How do you grip a surface that mixes greasy side chains with acidic ones and loops lined with polar backbone? A binder has to cover the nonpolar parts while leaving the polar groups with partners or access to water. That is the problem posed by this site on a phospholipase A2 domain-containing protein from Cryobacterium, and our candidate is a 79-residue helical minibinder. Every structure and binding outcome here is a computed prediction, and none comes from an assay.

Target sequence: MPSPGDGTAHNDALGSQFDEQLNLALQYMRTAADEFTYFDMAAAEEAGASAATREIGSLINQLAVSQRGAGEKQMTTMLSVPIWGNWCGPGHGGGNAVDVLDSICQTHDYCYAARGYFACSCDRQIVLDIRNNIYRMTSGERVMAAAVSTYFTYCLCNPFA

Starting binder: QELTEQDKRYLRRQVRLHGITKNSSLQEVLEAARFLAEQLNGDAAKIEKFPRAFARFVGQEFPGFDEKKLYEDIARYLQ

Computed backbone of the complex, before any changes:
Amino acid sequence: MPSPGDGTAHNDALGSQFDEQLNLALQYMRTAADEFTYFDMAAAEEAGASAATREIGSLINQLAVSQRGAGEKQMTTMLSVPIWGNWCGPGHGGGNAVDVLDSICQTHDYCYAARGYFACSCDRQIVLDIRNNIYRMTSGERVMAAAVSTYFTYCLCNPFA
Amino acid sequence: QELTEQDKRYLRRQVRLHGITKNSSLQEVLEAARFLAEQLNGDAAKIEKFPRAFARFVGQEFPGFDEKKLYEDIARYLQ
């Protein structure tokens, strides 16, 4: 039986806090009539969602816009800049991953390259990879990680890839 | 070979994103199918499964396209 106060207990607490953040954010995830995945900021504000949840929601919406552009037949006006680091978001510039979350995003980008854009297995894997590595992230990384994980938990993926 | 709900949600999104409607030409549908199939990166089983599912979905959503005929046209187009 693990002892309270060792690294395992701290990591379990971080994991539980992260799971709670995801569950709170998921309450406001929506799919629009055109299947666009987004965080409903107006509903979150009306419900009195915390500043932390609203921050996560804002980041989710930045990611959602990026991901919509990557899926379009023509990408003539879409932003191509990552929302975090070098690899989180479709517009990566290459280079070394700058932190743990960025390296997980890099692996996810490579997963899409190998299996096909929006492959469901890749989206399941990034959610798992984030959850298993929360203890290695800074507090700022964990906020962004919550946004990424919430988005890929809810979004539509390609079951044929 | 029924489409799952996940299959339908994905295919509906792709049909909308590629502008496929009841008024689309066969050529427009074939080009969308090719673009989507090219995203599957070389797994032969997946390449076979997708055209069947796409033809079924389009035939169900737009009666002007016959599922069996559309699948045959897609298969030829992708060769």

In the starting model, the binder's first helix lies against target residues L156 to F160 and reaches the acidic pair D34 and E35. Its second and third helices gather around target F160 and A161. Each mutant is built on, and compared with, the best design so far, which we call the incumbent.

Q: Is the R12I mutant worse at binding than the incumbent?

A: Yes, it is predicted to be far worse. Binder R12, on the first helix, has no steady target contact, yet with isoleucine there the complex has no reliable pose. The contacts don't explain this, though losing a positive charge near an acidic patch could matter. R12 stays.

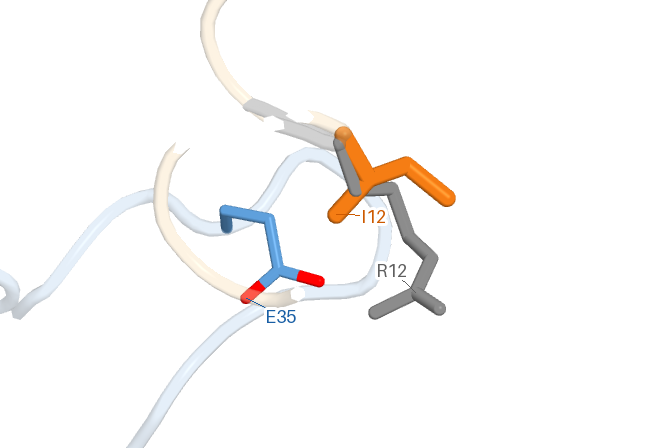
R12I near target E35, with the mutant laid onto the earlier pose, the old side chain in gray, the new one in orange and target residues in blue. Only one of the repeated predictions is pictured each time, with dashes for its possible hydrogen bonds; the text counts only contacts that most of the models share.

Q: Should I prioritize Y10W when choosing which binders to make?

A: Yes, predicted binding rises. On the first helix, binder Y10 hydrogen bonds to target N158 and rests against N158, P159 and F160. Tryptophan keeps all of that and also reaches target F118, L156 and C157, although binder K49 loses touch with target F160. The larger ring probably covers more nonpolar surface while still offering a hydrogen bond donor. Y10W becomes the incumbent.

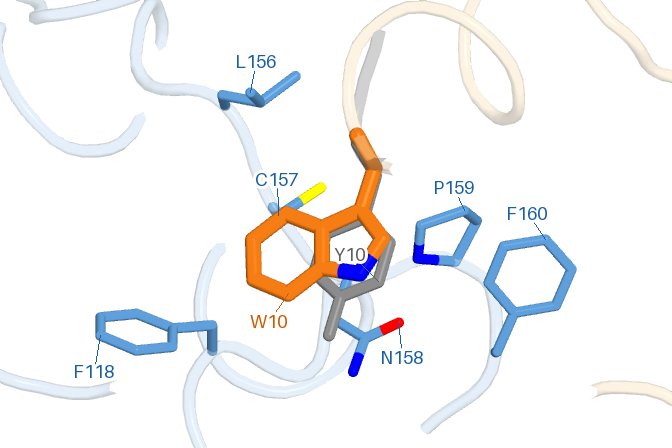
Y10W beside target F118 and L156 through F160.

Q: What is your best estimate: does Q6W with W10V strengthen, weaken or preserve binding?

A: It weakens binding greatly, by this prediction, and the binder docks differently. Binder position 6 leaves target P159, and its new tryptophan lies against C120, D123, R124, V127, F152 and T153. Valine at 10 touches target C120, L156 and C157, with no hydrogen bond to N158. The new contacts apparently fail to replace the old arrangement, and neither mutation is kept.

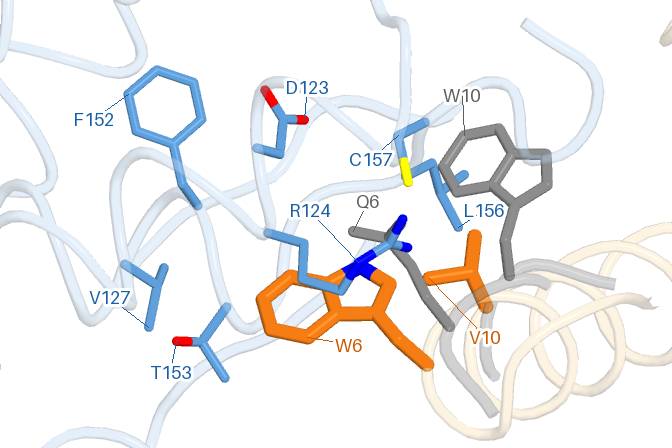
Q6W and W10V, with the old binder laid onto the new pose, near target D123, R124, V127, F152, T153, L156 and C157.

Q: Give me a call on W10V alone: keep, cut, or indifferent?

A: Cut, because predicted binding worsens sharply. No convincing pose remains, so this mutation is damaging even without Q6W. Valine is hydrophobic, but it is probably too short to span target F118 and the L156 to F160 loop, and its side chain cannot hydrogen bond to N158.

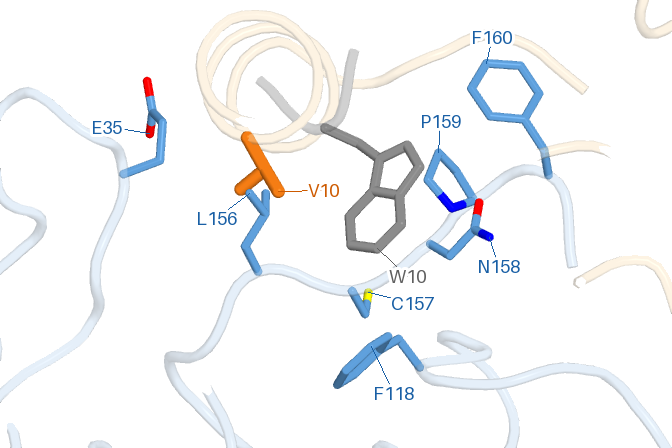
W10V laid onto the earlier pose, with target E35, F118 and L156 through F160.

Q: Does the mutant with Q6W and R9I bind worse than the incumbent?

A: Yes, much worse in the prediction. In the incumbent, binder Q6 touches target P159 and binder R9 lies against target L156. Making both of these first-helix residues more hydrophobic leaves the placement of the binder uncertain. Extra bulk at 6 or lost charge at 9 could be responsible, and we cannot separate them. Both are dropped.

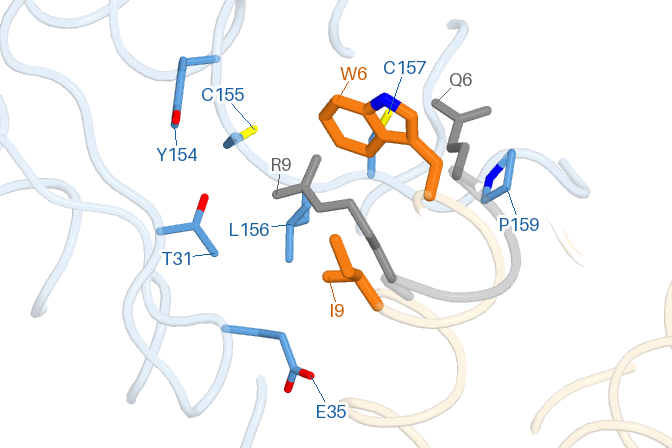
Q6W and R9I near target T31, E35, Y154 through C157, and P159.

Q: Should N41E go near the top of my list to make?

A: No, predicted binding falls steeply. Binder N41 sits in the loop after the second helix and hydrogen bonds to the backbone of target A113. With glutamate, no dependable pose emerges. If asparagine donates that bond to a backbone carbonyl, a longer, negatively charged side chain with no donor would be a poor substitute. N41 stays.

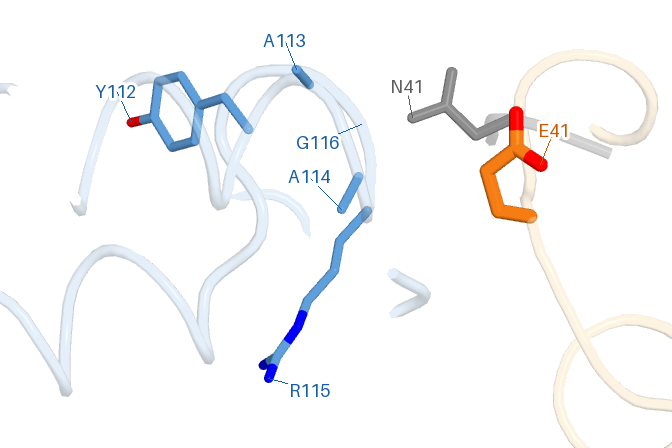
N41E beside target Y112 through G116.

Q: Would you estimate that A53G strengthens, weakens or preserves binding?

A: It preserves binding, by this estimate. Binder A53, on the third helix, touches target F160, while glycine only grazes it. Binder L40 also loses contact with F160, but binder K49 settles against that ring and hydrogen bonds to the backbone of target P159. These shifts may offset each other. With no clear gain, the incumbent keeps A53.

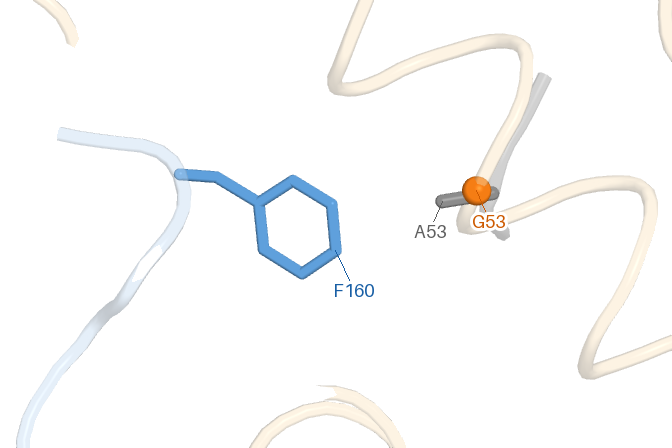
A53G next to target F160.

Q: Keep, cut, or indifferent on W10F?

A: Cut, as modelled binding worsens, though less drastically than with valine. Phenylalanine at binder position 10 still meets target N158, P159 and F160, but gives up F118, L156, C157 and the hydrogen bond to N158. An aromatic ring seems enough to hold the pose, while tryptophan's reach and donor probably add to the grip.

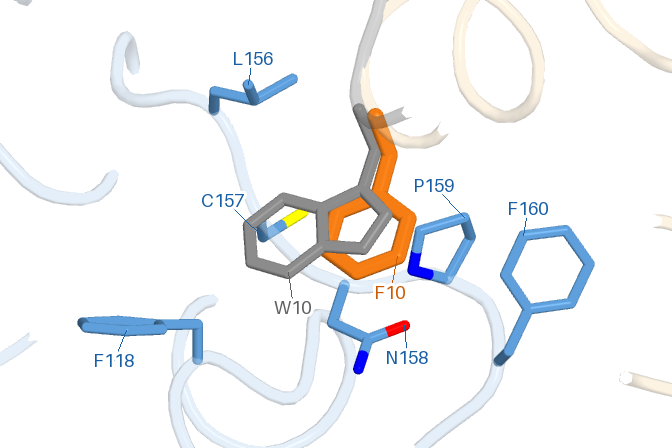
W10F with target F118 and L156 through F160.

Q: Is D7E with W10Y a worse binder than the incumbent?

A: No, they are predicted to be comparable. Tyrosine at binder position 10 keeps the hydrogen bond to target N158 but misses F118 and C157. Nearby on the first helix, glutamate at 7 touches target P159 as well as F160, and binder K46 gains a hydrogen bond to the backbone of target R115. Since tyrosine fared worse than tryptophan earlier, D7E may be compensating, though this pair does not establish that. The incumbent stands.

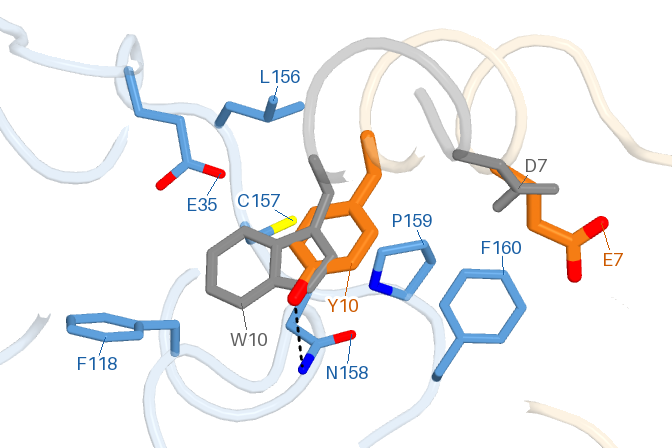
D7E and W10Y near target E35, F118 and L156 through F160.

Q: Should I give priority to W10N with R13F?

A: No, expected binding drops a long way, and the model finds no trustworthy pose. Asparagine is far smaller than binder W10 and unlikely to cover the same surface. One turn along the helix, binder R13 touches target E35 and L156 and hydrogen bonds to the backbone of D34, which a phenylalanine side chain cannot do. Either loss could be decisive, and both mutations are discarded.

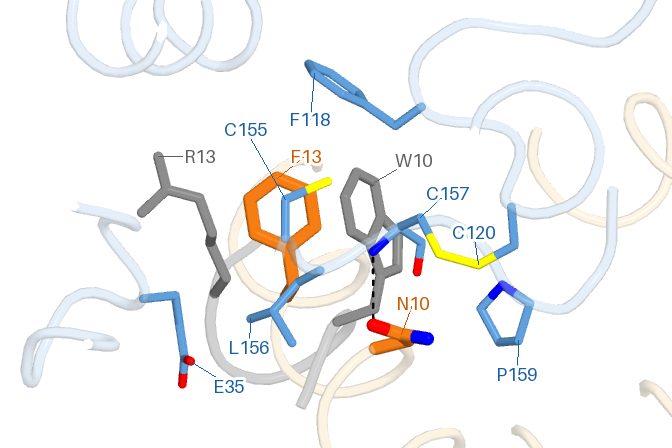
W10N and R13F near target E35, F118, C120, C155, L156, C157 and P159.

Q: What is your estimate for L11K: stronger, weaker or unchanged binding?

A: Much weaker, by this calculation. Binder L11, on the first helix, is among the side chains surrounding target F160, and with lysine there the pose becomes unreliable. Putting a charge into that largely nonpolar cluster is probably costly, and it might also disturb the packing of the binder's own helices. L11 stays.

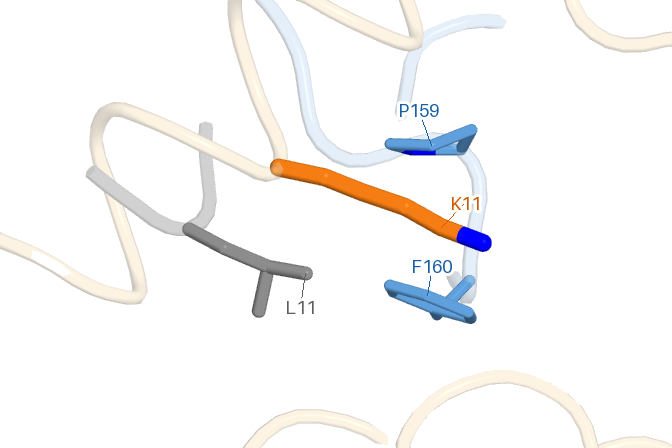
L11K beside target P159 and F160.

Q: What is the call on F35Y: keep, cut, or indifferent?

A: Indifferent, since predicted binding is flat. Binder position 35, on the second helix, makes no persistent target contact with either ring. The added hydroxyl seems to find neither a partner nor an obstacle, so the incumbent keeps phenylalanine.

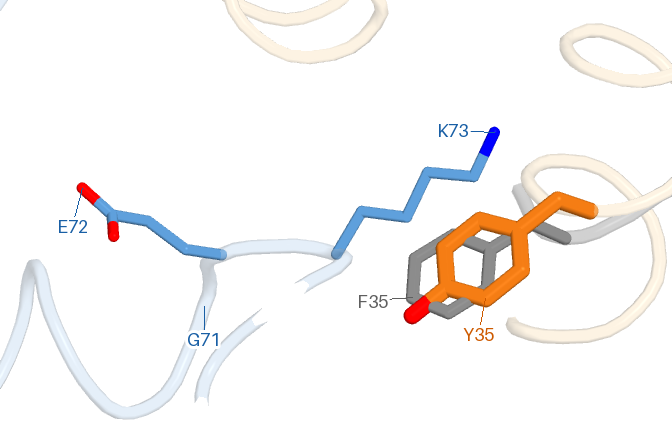
Binder F35Y near target G71, E72 and K73.

Q: Does W10Y with R13D make binding worse than the incumbent's?

A: Yes, it is predicted to be far worse, with no well-supported pose. Tyrosine at binder position 10 has supported docking before, which casts suspicion on R13D, although that mutation is not tested alone. It removes the arginine that bonds to the backbone of target D34 and puts a negative charge near D34 and E35, where repulsion is plausible. Neither mutation is kept.

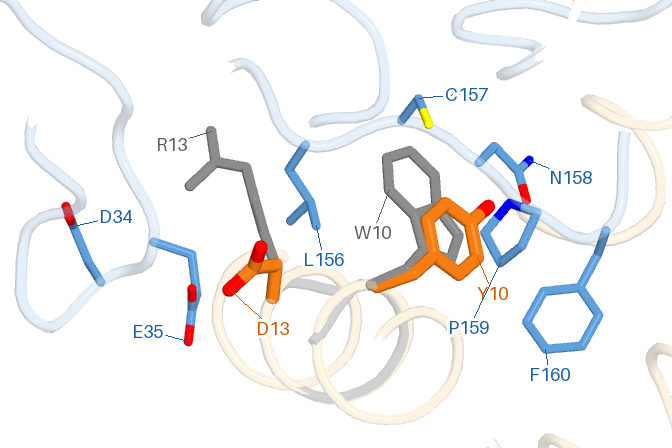
W10Y and R13D laid onto the earlier pose, with target D34, E35 and L156 through F160.

Q: Is Q6K with R13Q one to prioritize?

A: Yes, computed binding rises. Lysine at binder position 6 touches target P159, as glutamine did. Glutamine at 13 moves the hydrogen bond from the backbone of target D34 to that of E35, keeps contact with E35 and L156, and adds F36. Elsewhere, binder R12 now meets target E35, and binder Q39 rests on target Y117 and forms a hydrogen bond with it, backbone to backbone.

The shorter side chain at 13 may let the binder seat more closely, and the lysine replaces the positive charge that is lost. Neither mutation can claim the credit alone, and both enter the incumbent.

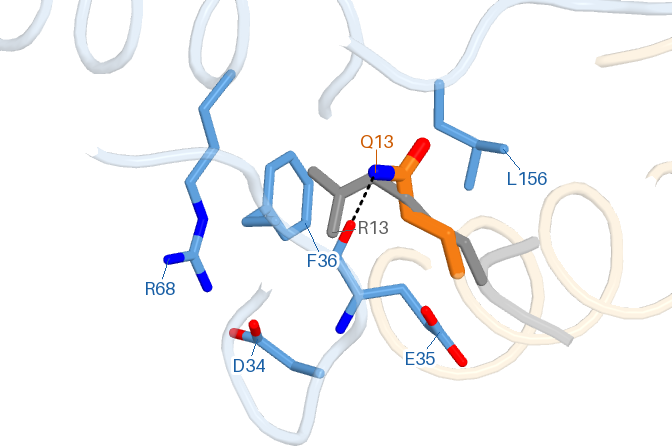
R13Q with target D34, E35, F36, R68 and L156.

Q: By your best estimate, does R9H with L40V strengthen, weaken or preserve binding?

A: It weakens predicted binding by a wide margin. In this incumbent, binder R9 and R12 both form salt bridges with target E35. Histidine at 9 keeps only the contact with target L156, R12 loses E35 too, and binder Q13 loses its hydrogen bond. A new salt bridge from binder R16 to E35 does not rescue the mutant.

Valine at 40, on the second helix, still touches target F160 and A161. The disrupted network around E35 is therefore the likelier cause, but the smaller valine may contribute. Both mutations are dropped.

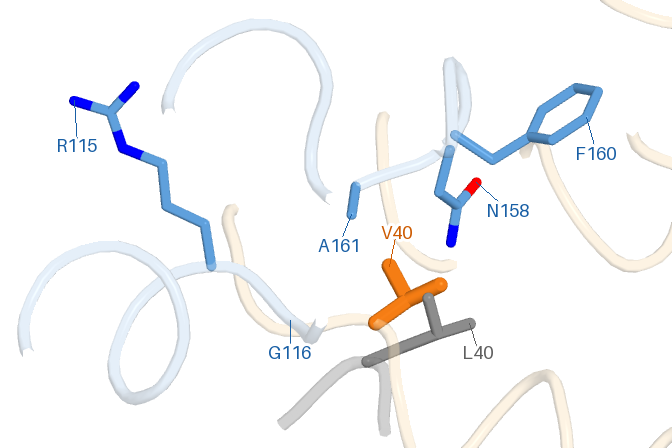
L40V near target R115, G116, N158, F160 and A161.

Q: Give me a call on D7E alone: keep, cut, or indifferent?

A: Keep, because predicted binding improves. Binder D7 touches target F160, and glutamate extends that contact to P159, while binder K49 slips away from F160. The charge is unchanged, so the benefit probably comes from the extra methylene's reach or from glutamate's greater preference for helices. This fits the earlier suggestion that D7E compensates for W10Y, and it joins the incumbent.

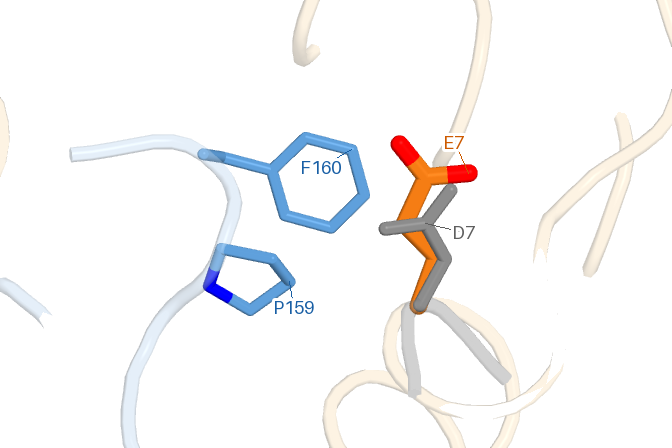
D7E against target P159 and F160.

The best design overall carries Q6K, D7E, Y10W and R13Q. It is predicted to bind far better than the starting design, and its interface is modelled with confidence.

Final binder: QELTEKEKRWLRQQVRLHGITKNSSLQEVLEAARFLAEQLNGDAAKIEKFPRAFARFVGQEFPGFDEKKLYEDIARYLQ

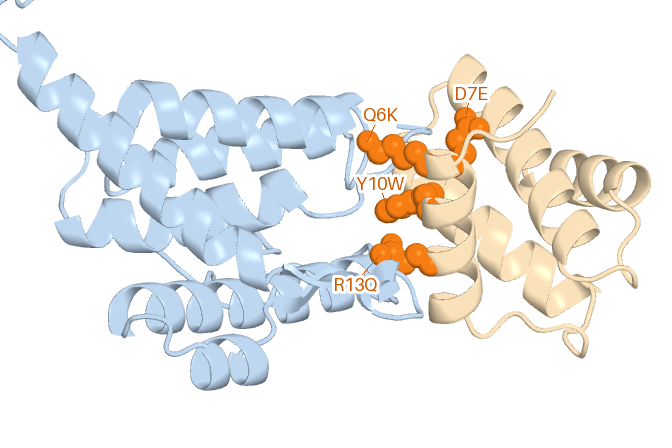
The whole final complex, with the target in pale blue, the binder in pale orange and the side chains that differ from the start as orange spheres.

So what does this target want? The predictions favor a large aromatic with a hydrogen bond donor at binder position 10, with tryptophan the best tried, spanning target F118 and L156 through F160. Around target F160, they favor a nonpolar surround from binder L11, L40 and F50, with glutamate at 7 reaching across to P159. Binder positions 35 and 53 tolerate the small changes tried.

At target E35, the predictions favor arginines at binder positions 9 and 12 and a neutral amide at 13, the last tested only alongside lysine at 6. They also favor keeping binder N41 at the backbone of target A113. They weigh against a small side chain at 10, lysine at 11, isoleucine at 12 and glutamate at 41. Tryptophan at 6, isoleucine or histidine at 9, phenylalanine or aspartate at 13, and valine at 40 also look risky, though each appears only in a double mutant.